# Editing a nanobody against a Lysinibacillus ATPase

The surface covered by the nanobody was a patch of helices and an adjoining loop, where aromatic and aliphatic side chains lay among charged and polar ones. It belonged to a T2SS/T4P/T4SS family ATPase from Lysinibacillus, and the sequence used may represent a single domain. All structures and binding outcomes described here were computed, and none was measured.

Target sequence: MQNFESVVERKCEQLLLKAYHFGASDLLLVPESGRYRIYFRKYDKLLQAGELPNNLAERMISFYKFSAALDISERRKPQSGSFQKAMEQDQYAFRVSTLPSVFLKESLIIL

Starting nanobody: EVQLVESGGGVVQPGGSLRLSCVASRIIFSEDPMAWYRQTPGNQRDWLATILSSGRTAYADSVKGRFTVSRDNAKNTVYLQMNSLRPEDTALYYCRDLVGDYWGQGTLVTVSS

This is the structural model for those sequences.
């Protein structure tokens, strides 16, 4: 159990929890010149919540896409799917959307 | 530069089993999602299975219950265990690094009586 857990998957769960505790309606990972930026949307405003190196962000996006039954290798078409996850003993449904960007990168939106 | 090398292909009778291996030379294998594909002449490569860095897996319906993907991160190796092989499984089998978009050269599996 312990030595087989992925660092990437743990970071994905922590980011979801952070967005949830912040009260965000949306979590966005957006490619921006040399890095990804993390945004939370709350009350119709986008707030920068951090940034990620490209390599880590791409692996995190791969995990969210996998969880939502999306095609990980498809980066040139928009995709949408969903997954369920327990957050503090309640079950929540999360919708995942991807949008293509330049250089075969993509934005990810989790609602 | 990343090299992926598949091995373990061969000729086998219907109902038989084979285990394919894919060794990676220069990637952080333990962090990348990896996948297996196959290709028959005149067709596009078909996705078969994906394995995440954590060991979580997904399979195409055509191989569920017959194929098992696994990984050994210490050896930078992904495996495909193929059981109950059918003539329709005859193909060139490829592994792929889904983040870096790297492919191996393939290993041939022939299933014939």
């Amino acid at each position: 159990m312990q030595n087989f857990e992925s660092v990437v998957e743990r970071k994905c769960e922590q980011l979801l929890l952070k967005a949830y505790h912040f009260g965000a309606s949306d979590l966005l990972l957006v490619p921006e010149s040399g890095r990804y930026r993390i945004y939370f949307r709350k009350y119709d405003k986008l707030l920068q919540a951090g940034e990620l190196p490209n390599n880590l962000a791409e692996r995190m996006i791969s995990f969210y896409k996998f969880s939502a039954a999306l095609d990980i290798s498809e980066r040139r078409k928009p995709q949408s799917g969903s997954f369920q996850k327990a957050m503090e003993q309640d079950q929540y449904a999360f919708r995942v959307s991807t949008l293509p960007s330049v250089f075969l990168k993509e934005s990810l939106i989790i609602l | 530069e990343v090299q992926l090398v598949e091995s373990g292909g061969g000729v086998v009778q219907p109902g038989g089993s084979l285990r394919l291996s894919c060794v990676a030379s220069r990637i952080i294998f333990s962090e990348d999602p990896m996948a297996w594909y196959r290709q028959t002449p005149g067709n596009q490569r078909d996705w078969l299975a994906t394995i995440l860095s954590s060991g979580r897996t997904a399979y195409a319906d055509s191989v569920k219950g017959r194929f098992t993907v696994s990984r050994d991160n210490a050896k930078n190796t992904v495996y495909l265990q193929m059981n109950s092989l059918r003539p329709e499984d005859t193909a060139l089998y490829y592994c792929r690094d889904l983040v870096g978009d790297y492919w191996g050269q393939g290993t041939l599996v022939t299933v014939s009586s």

At the start, the binder's CDR2 loop gathered around target F66 and hydrogen-bonded to target S6 and E9. In CDR1, binder D32 formed a salt bridge with target R59, while CDR3 met target R59, I72, S73 and R75. Every edit was made in the binder, and each mutant was compared with its parent, the best design up to that point.

## T57→A + A58→R + V99→Y

In CDR2, T57 grazed target F66 and A58 rested against it, while V99 in CDR3 touched target R59. The mutant ranked lower than the parent. It had no reliable bound pose, so contacts could not show which edit was responsible.

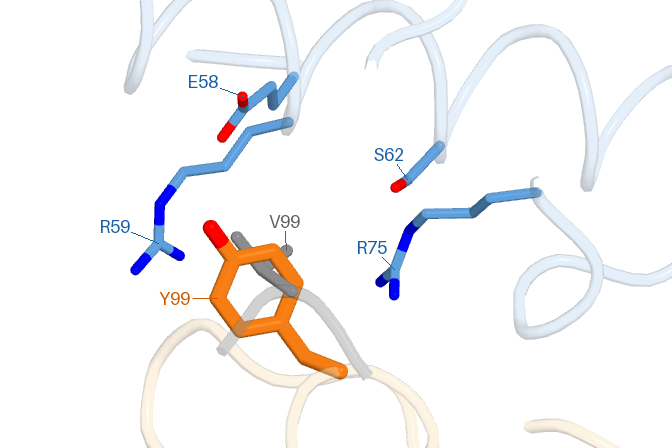
V99→Y near target E58, R59, S62 and R75, with the old side chain gray, the new one orange and target residues blue. Dashes in these pictures mark polar contacts in a single prediction; some don't hold up in repeat predictions, and the text doesn't count them.

## L52→A + L98→F

L52 in CDR2 lay against target F63 and F66, and L98 in CDR3 touched target I72 and made a backbone hydrogen bond to target R75. Predicted affinity fell, and the binder could not be placed with confidence. Alanine may have left the aromatic pair poorly covered, or phenylalanine may have crowded the target loop.

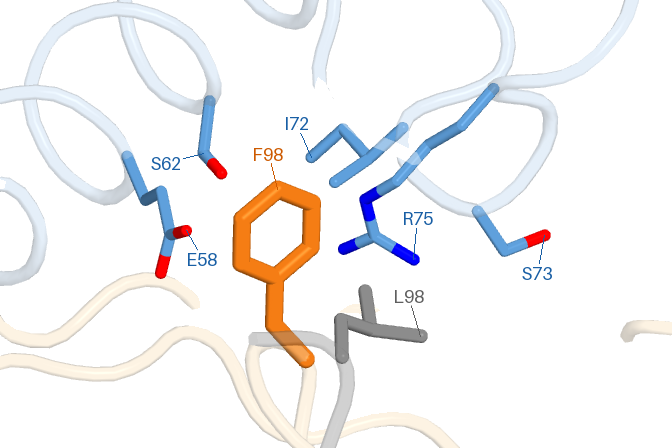
L98→F, overlaid on the parent's pose, near target I72, S73 and R75.

## S53→Q + S54→D

These CDR2 serines hydrogen-bonded to target S6 and E9, respectively. Replacing both was predicted to be deleterious. No dependable pose emerged, but an aspartate beside target E9 would plausibly have turned a hydrogen bond into charge repulsion.

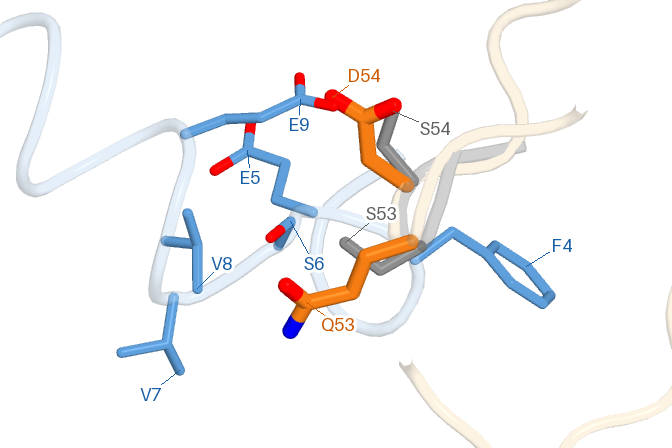
S53→Q + S54→D, overlaid on the parent's pose, near target E5, S6 and E9.

## S54→R + L98→M

S54 bonded to target E9, while L98 contacted target I72 and R75. This pair ranked lower, with an uncertain pose. Arginine might seem a natural partner for glutamate, but opposite charges help only if they can align, and it may have been too long here. The methionine could equally have been responsible.

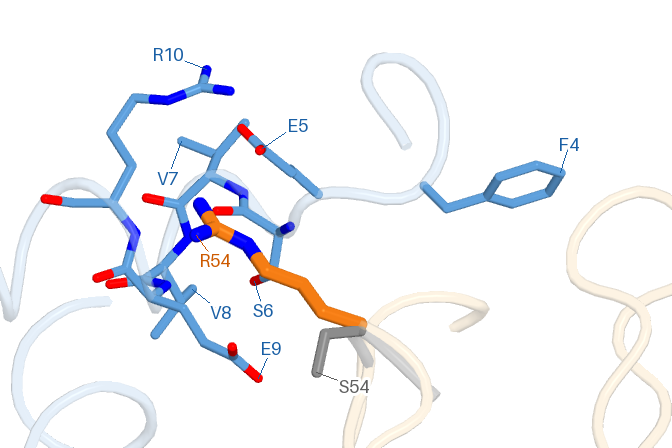
S54→R, overlaid on the parent's pose, near target E5, E9 and R10.

## S53→H + A58→R

S53 hydrogen-bonded to target S6, and A58 offered only a methyl group to target F66. Predicted affinity rose, and this mutant became the parent.

H53 now leaned on target S6, while binder E31 gained hydrogen bonds to target S6 and the backbone of target V7. R58 lay along target F66 and A69 and bonded to the backbone of the former. Arginine probably suited this site because its long stem can pack while its tip donates hydrogen bonds, although neither edit was tested alone.

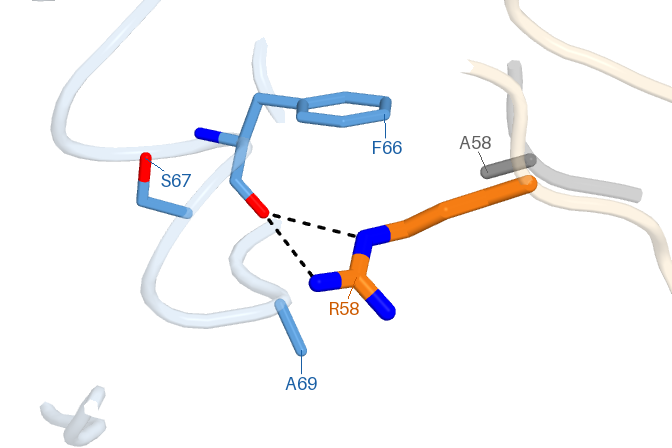
A58→R beside target F66, S67 and A69.

## T50→D + T57→A

Within CDR2, T50 sat against target F66, which T57 only brushed. The combination was predicted to be beneficial, and both edits were carried forward.

The new residues touched the target much as the old ones had. Binder R58, however, gained a hydrogen bond to the backbone of target L70 and lost contact with target A69. The benefit may have been indirect, as contacts at the edited positions did not explain it.

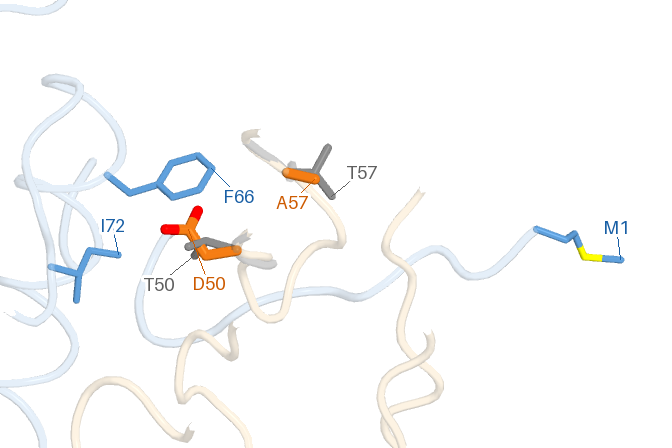
T50→D + T57→A with target M1, F66 and I72.

## H53→S + L98→S

H53 rested on target S6, and L98 touched target I72 while making its backbone bond to target R75. Predicted affinity fell sharply, and no convincing pose was found. Serine offers much less nonpolar surface than leucine, which may have loosened CDR3, and reverting position 53 may have added to the cost.

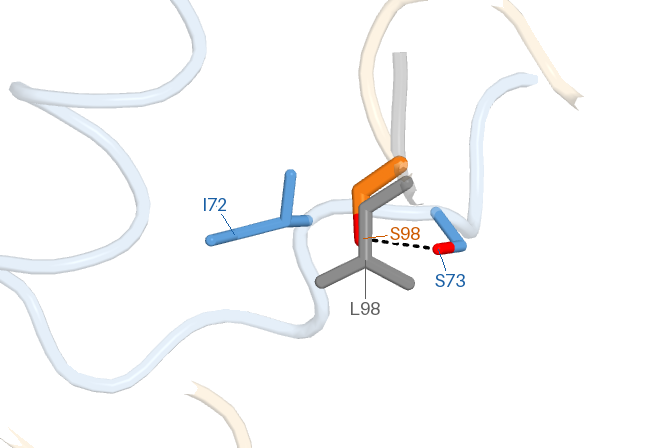
L98→S beside target I72 and S73.

## F29→S + L98→S + V99→Y

F29 in CDR1 had no steady target contact. L98 and V99 touched target I72 and R59, respectively, and both made backbone bonds to target R75. The mutant ranked far lower and lacked a trustworthy pose. A phenylalanine away from the interface can still support its own loop, so losing F29 may have mattered, but the CDR3 edits were also candidates.

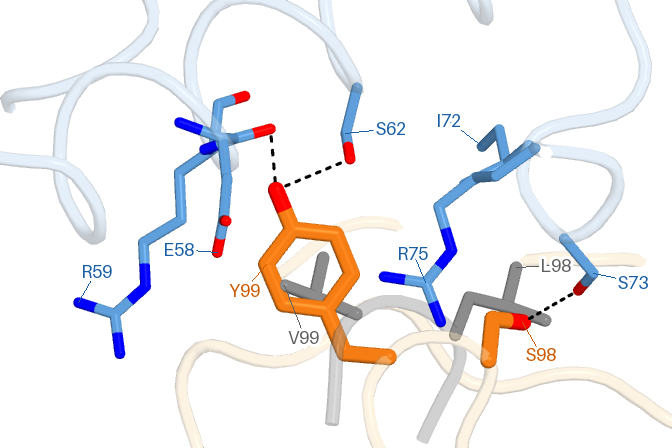
L98→S + V99→Y near target R59, S62, I72 and R75.

## S54→R + R56→K

In CDR2, S54 hydrogen-bonded to target E9 and R56 lay against target F66. These edits were predicted to be strongly deleterious, leaving the pose unresolved. Arginine may again have fitted poorly at position 54, and lysine lacks the flat guanidinium group that can help arginine pack against a ring.

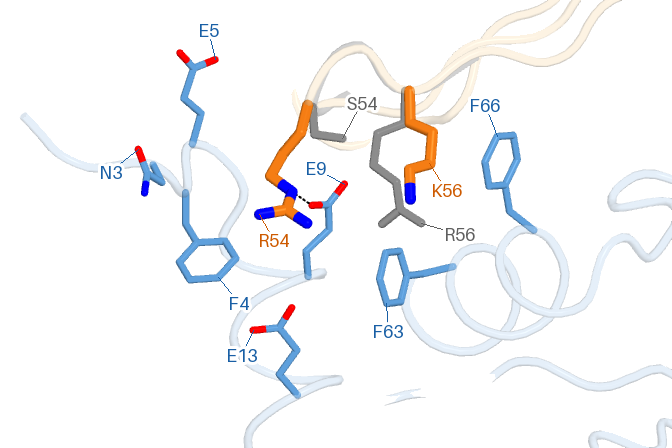
S54→R + R56→K near target E5, E9, F63 and F66.

## D50→T + L98→S + V99→Y

D50 contacted target F66, L98 target I72 and V99 target R59, with both CDR3 residues making backbone bonds to target R75. Predicted affinity rose greatly, and all three edits passed into the new parent.

The binder shifted on the target. T50 still met target F66, and S98 touched target I72, with its backbone bond now going to target S73. Y99 spread across target R59, S62 and I72. In the binder's framework, Y37 gained a hydrogen bond to target D71, and Q44 one to target K77. Meanwhile, binder E31, D32 and S54 lost their respective bonds to target S6, R59 and E9.

A small residue beside a broad ring may have allowed this new seating. Yet the same CDR3 pair had ranked far lower alongside binder S29 and D50, so its value apparently depended on keeping F29, restoring T50, or both.

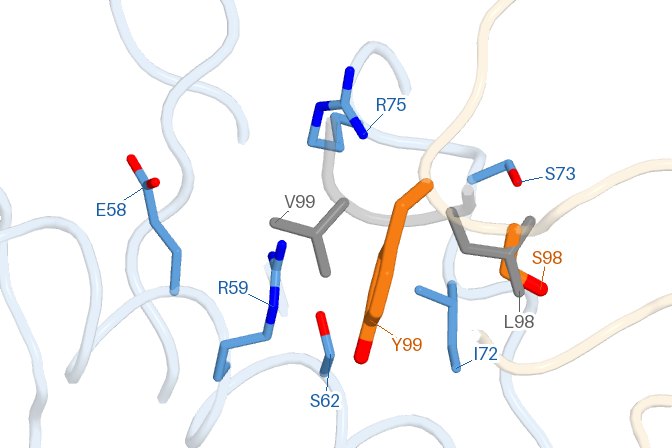
L98→S + V99→Y near target R59, S62, I72 and S73.

## F29→S + L52→A + S98→F

F29 still made no lasting target contact, L52 covered target F63 and F66, and S98 met target I72 and S73. The mutant ranked far lower than its parent and could not be placed reliably. Weaker CDR1 support, lost hydrophobic packing and crowding at position 98 were all plausible causes.

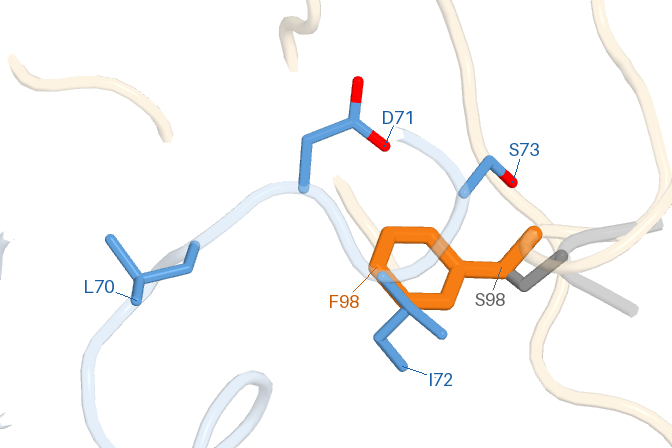
S98→F, overlaid on the parent's pose, beside target L70, D71, I72 and S73.

## P33→F + R58→H + R96→K

P33 in CDR1 touched target I72, and R96 in CDR3 skimmed target S73. R58 lay on target F66 and A69 and bonded to the backbone of target S67. A large fall in predicted affinity followed.

F33 reached target S62, F63, F66 and I72, while K96 and binder Y37 both engaged target S73. However, H58 lacked the backbone bond, and binder Y99 lost contact with target I72. The new phenylalanine may have competed with that tyrosine for space, a reminder that added contacts need not improve a design.

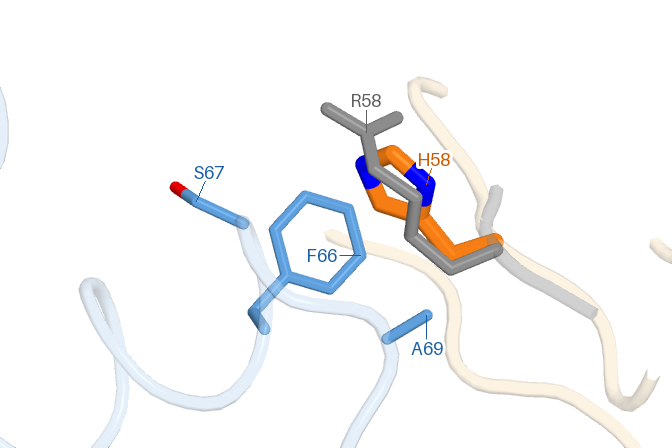
R58→H beside target F66, S67 and A69.

## R58→Q + Y99→R

R58 engaged target F66, S67 and A69, while Y99 spanned target R59, S62 and I72. Together the edits were predicted to be deleterious.

Q58 preserved the packing and bonded to the backbones of target F66 and S67. R99 lost the tyrosine's contacts and brought a positive charge close to target R59, making it the likelier cause.

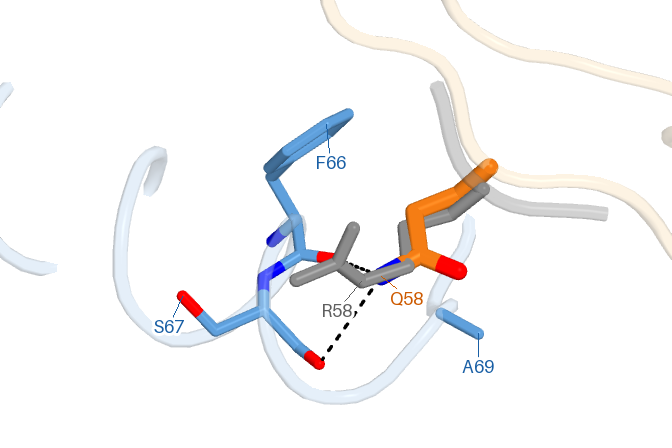
R58→Q beside target F66, S67 and A69.

## L52→I + R96→T + Y99→N

L52 sat on target F63 and F66, R96 hardly reached target S73, and Y99 covered target R59, S62 and I72. Predicted affinity fell steeply, with no credible pose to inspect. Asparagine was probably too small to replace the ring, though the β-branched residues at 52 and 96 could also have disturbed packing.

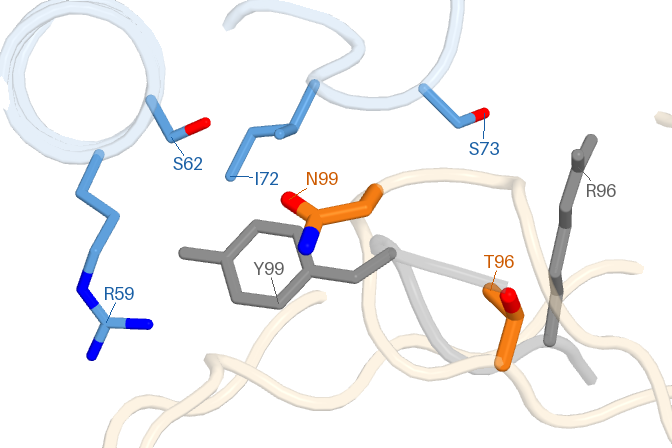
R96→T + Y99→N near target R59, S62, I72 and S73.

## T50→Y + Y59→Q + R96→S

T50 pressed against target F66, whereas Y59 in CDR2 and R96 made only glancing contact with target A69 and S73, respectively. This mutant ranked far lower, and its placement was uncertain. Tyrosine may have been too bulky at position 50, or the other two residues may have been supporting the binder's loops.

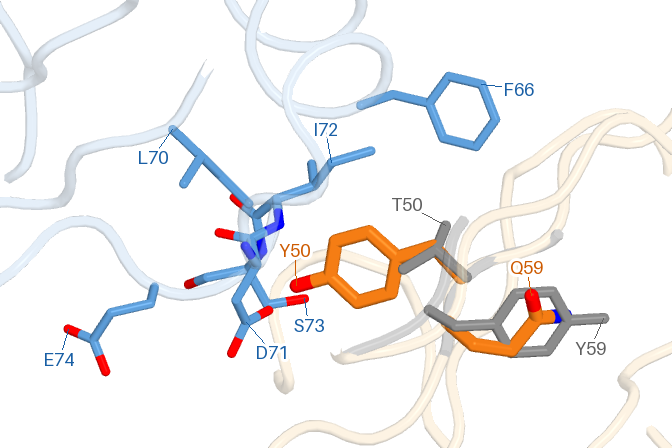
T50→Y + Y59→Q, overlaid on the parent's pose, near target F66, L70, D71 and I72.

## L52→A + Y99→A

L52 covered target F63 and F66, and Y99 lay across target R59, S62 and I72. Trimming both to alanine was predicted to be highly deleterious. No well-defined complex resulted, probably because two methyl groups could not replace so much packing surface.

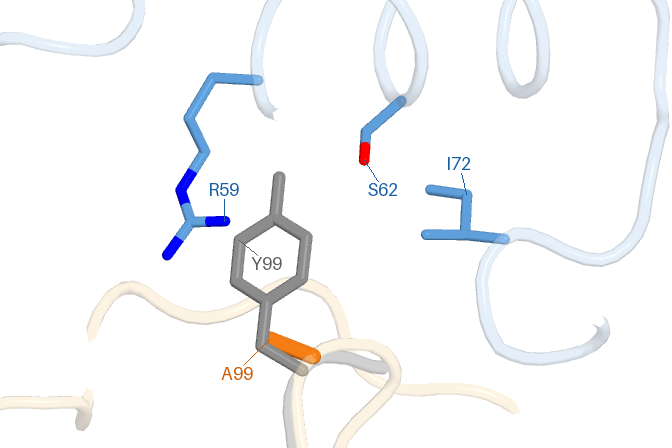
Y99→A near target R59, S62 and I72.

## R56→N + R58→Q

R56 formed a salt bridge with target E9 and touched target F66, while R58 contacted target F66, S67 and A69. The pair was predicted to be roughly neutral, and the parent was retained.

N56 stayed against target F66 without the salt bridge, and Q58 kept both the packing and the bond to the backbone of target S67. These contacts therefore seemed to matter more than positive charge.

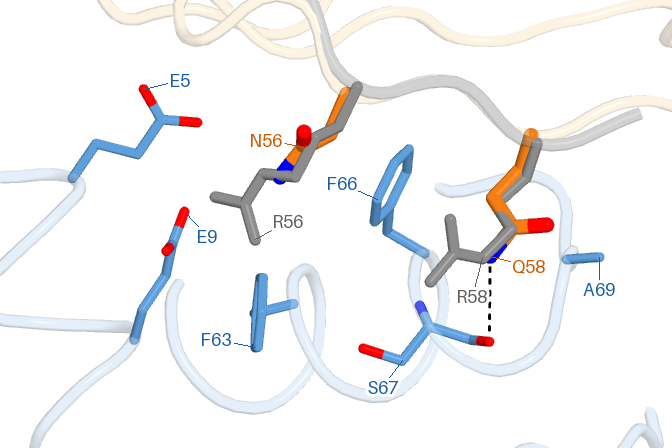
R56→N + R58→Q near target E9, F66, S67 and A69.

## The resulting design

The best design came from D50→T + L98→S + V99→Y. Relative to the start, it carried S53→H + T57→A + A58→R + L98→S + V99→Y, with position 50 back at threonine. It ranked far higher than the starting nanobody, and its interface was predicted with confidence.

Final nanobody: EVQLVESGGGVVQPGGSLRLSCVASRIIFSEDPMAWYRQTPGNQRDWLATILHSGRARYADSVKGRFTVSRDNAKNTVYLQMNSLRPEDTALYYCRDSYGDYWGQGTLVTVSS

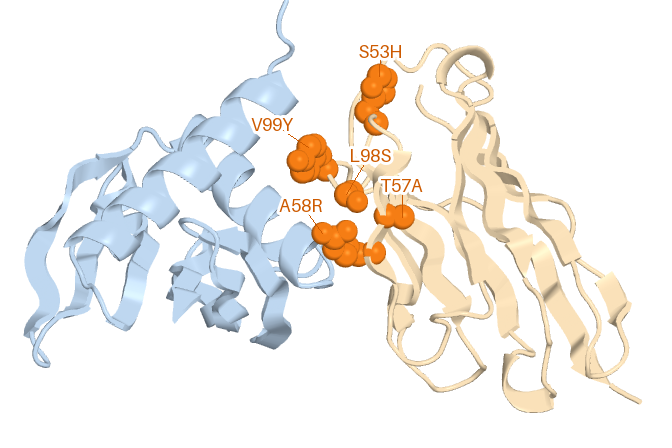
The final complex, with the target pale blue, the binder pale orange and side chains that differ from the start as orange spheres.

## What this target wants from a binder

Because edits always came in groups, preferences at single positions remained inferences. The predictions favored a CDR2 that enclosed target F66, with a compact residue at binder position 50 and leucine at 52, which also covered target F63. Positions 56 and 58 suited polar side chains able to pack, with arginine or glutamine at 58 reaching the target backbone.

In CDR3, the predictions favored serine at 98 beside tyrosine at 99, in a binder that also had F29 and T50. That pair joined binder P33 around target I72, while framework residues Y37, Q44 and W47 extended the interface along the target loop.

The predictions disfavored combinations that shrank binder L52 or Y99, put large rings at 33, 50 or 98, or replaced F29, S54 or R96. They also argued against placing like charges together, most visibly an arginine at binder position 99 beside target R59.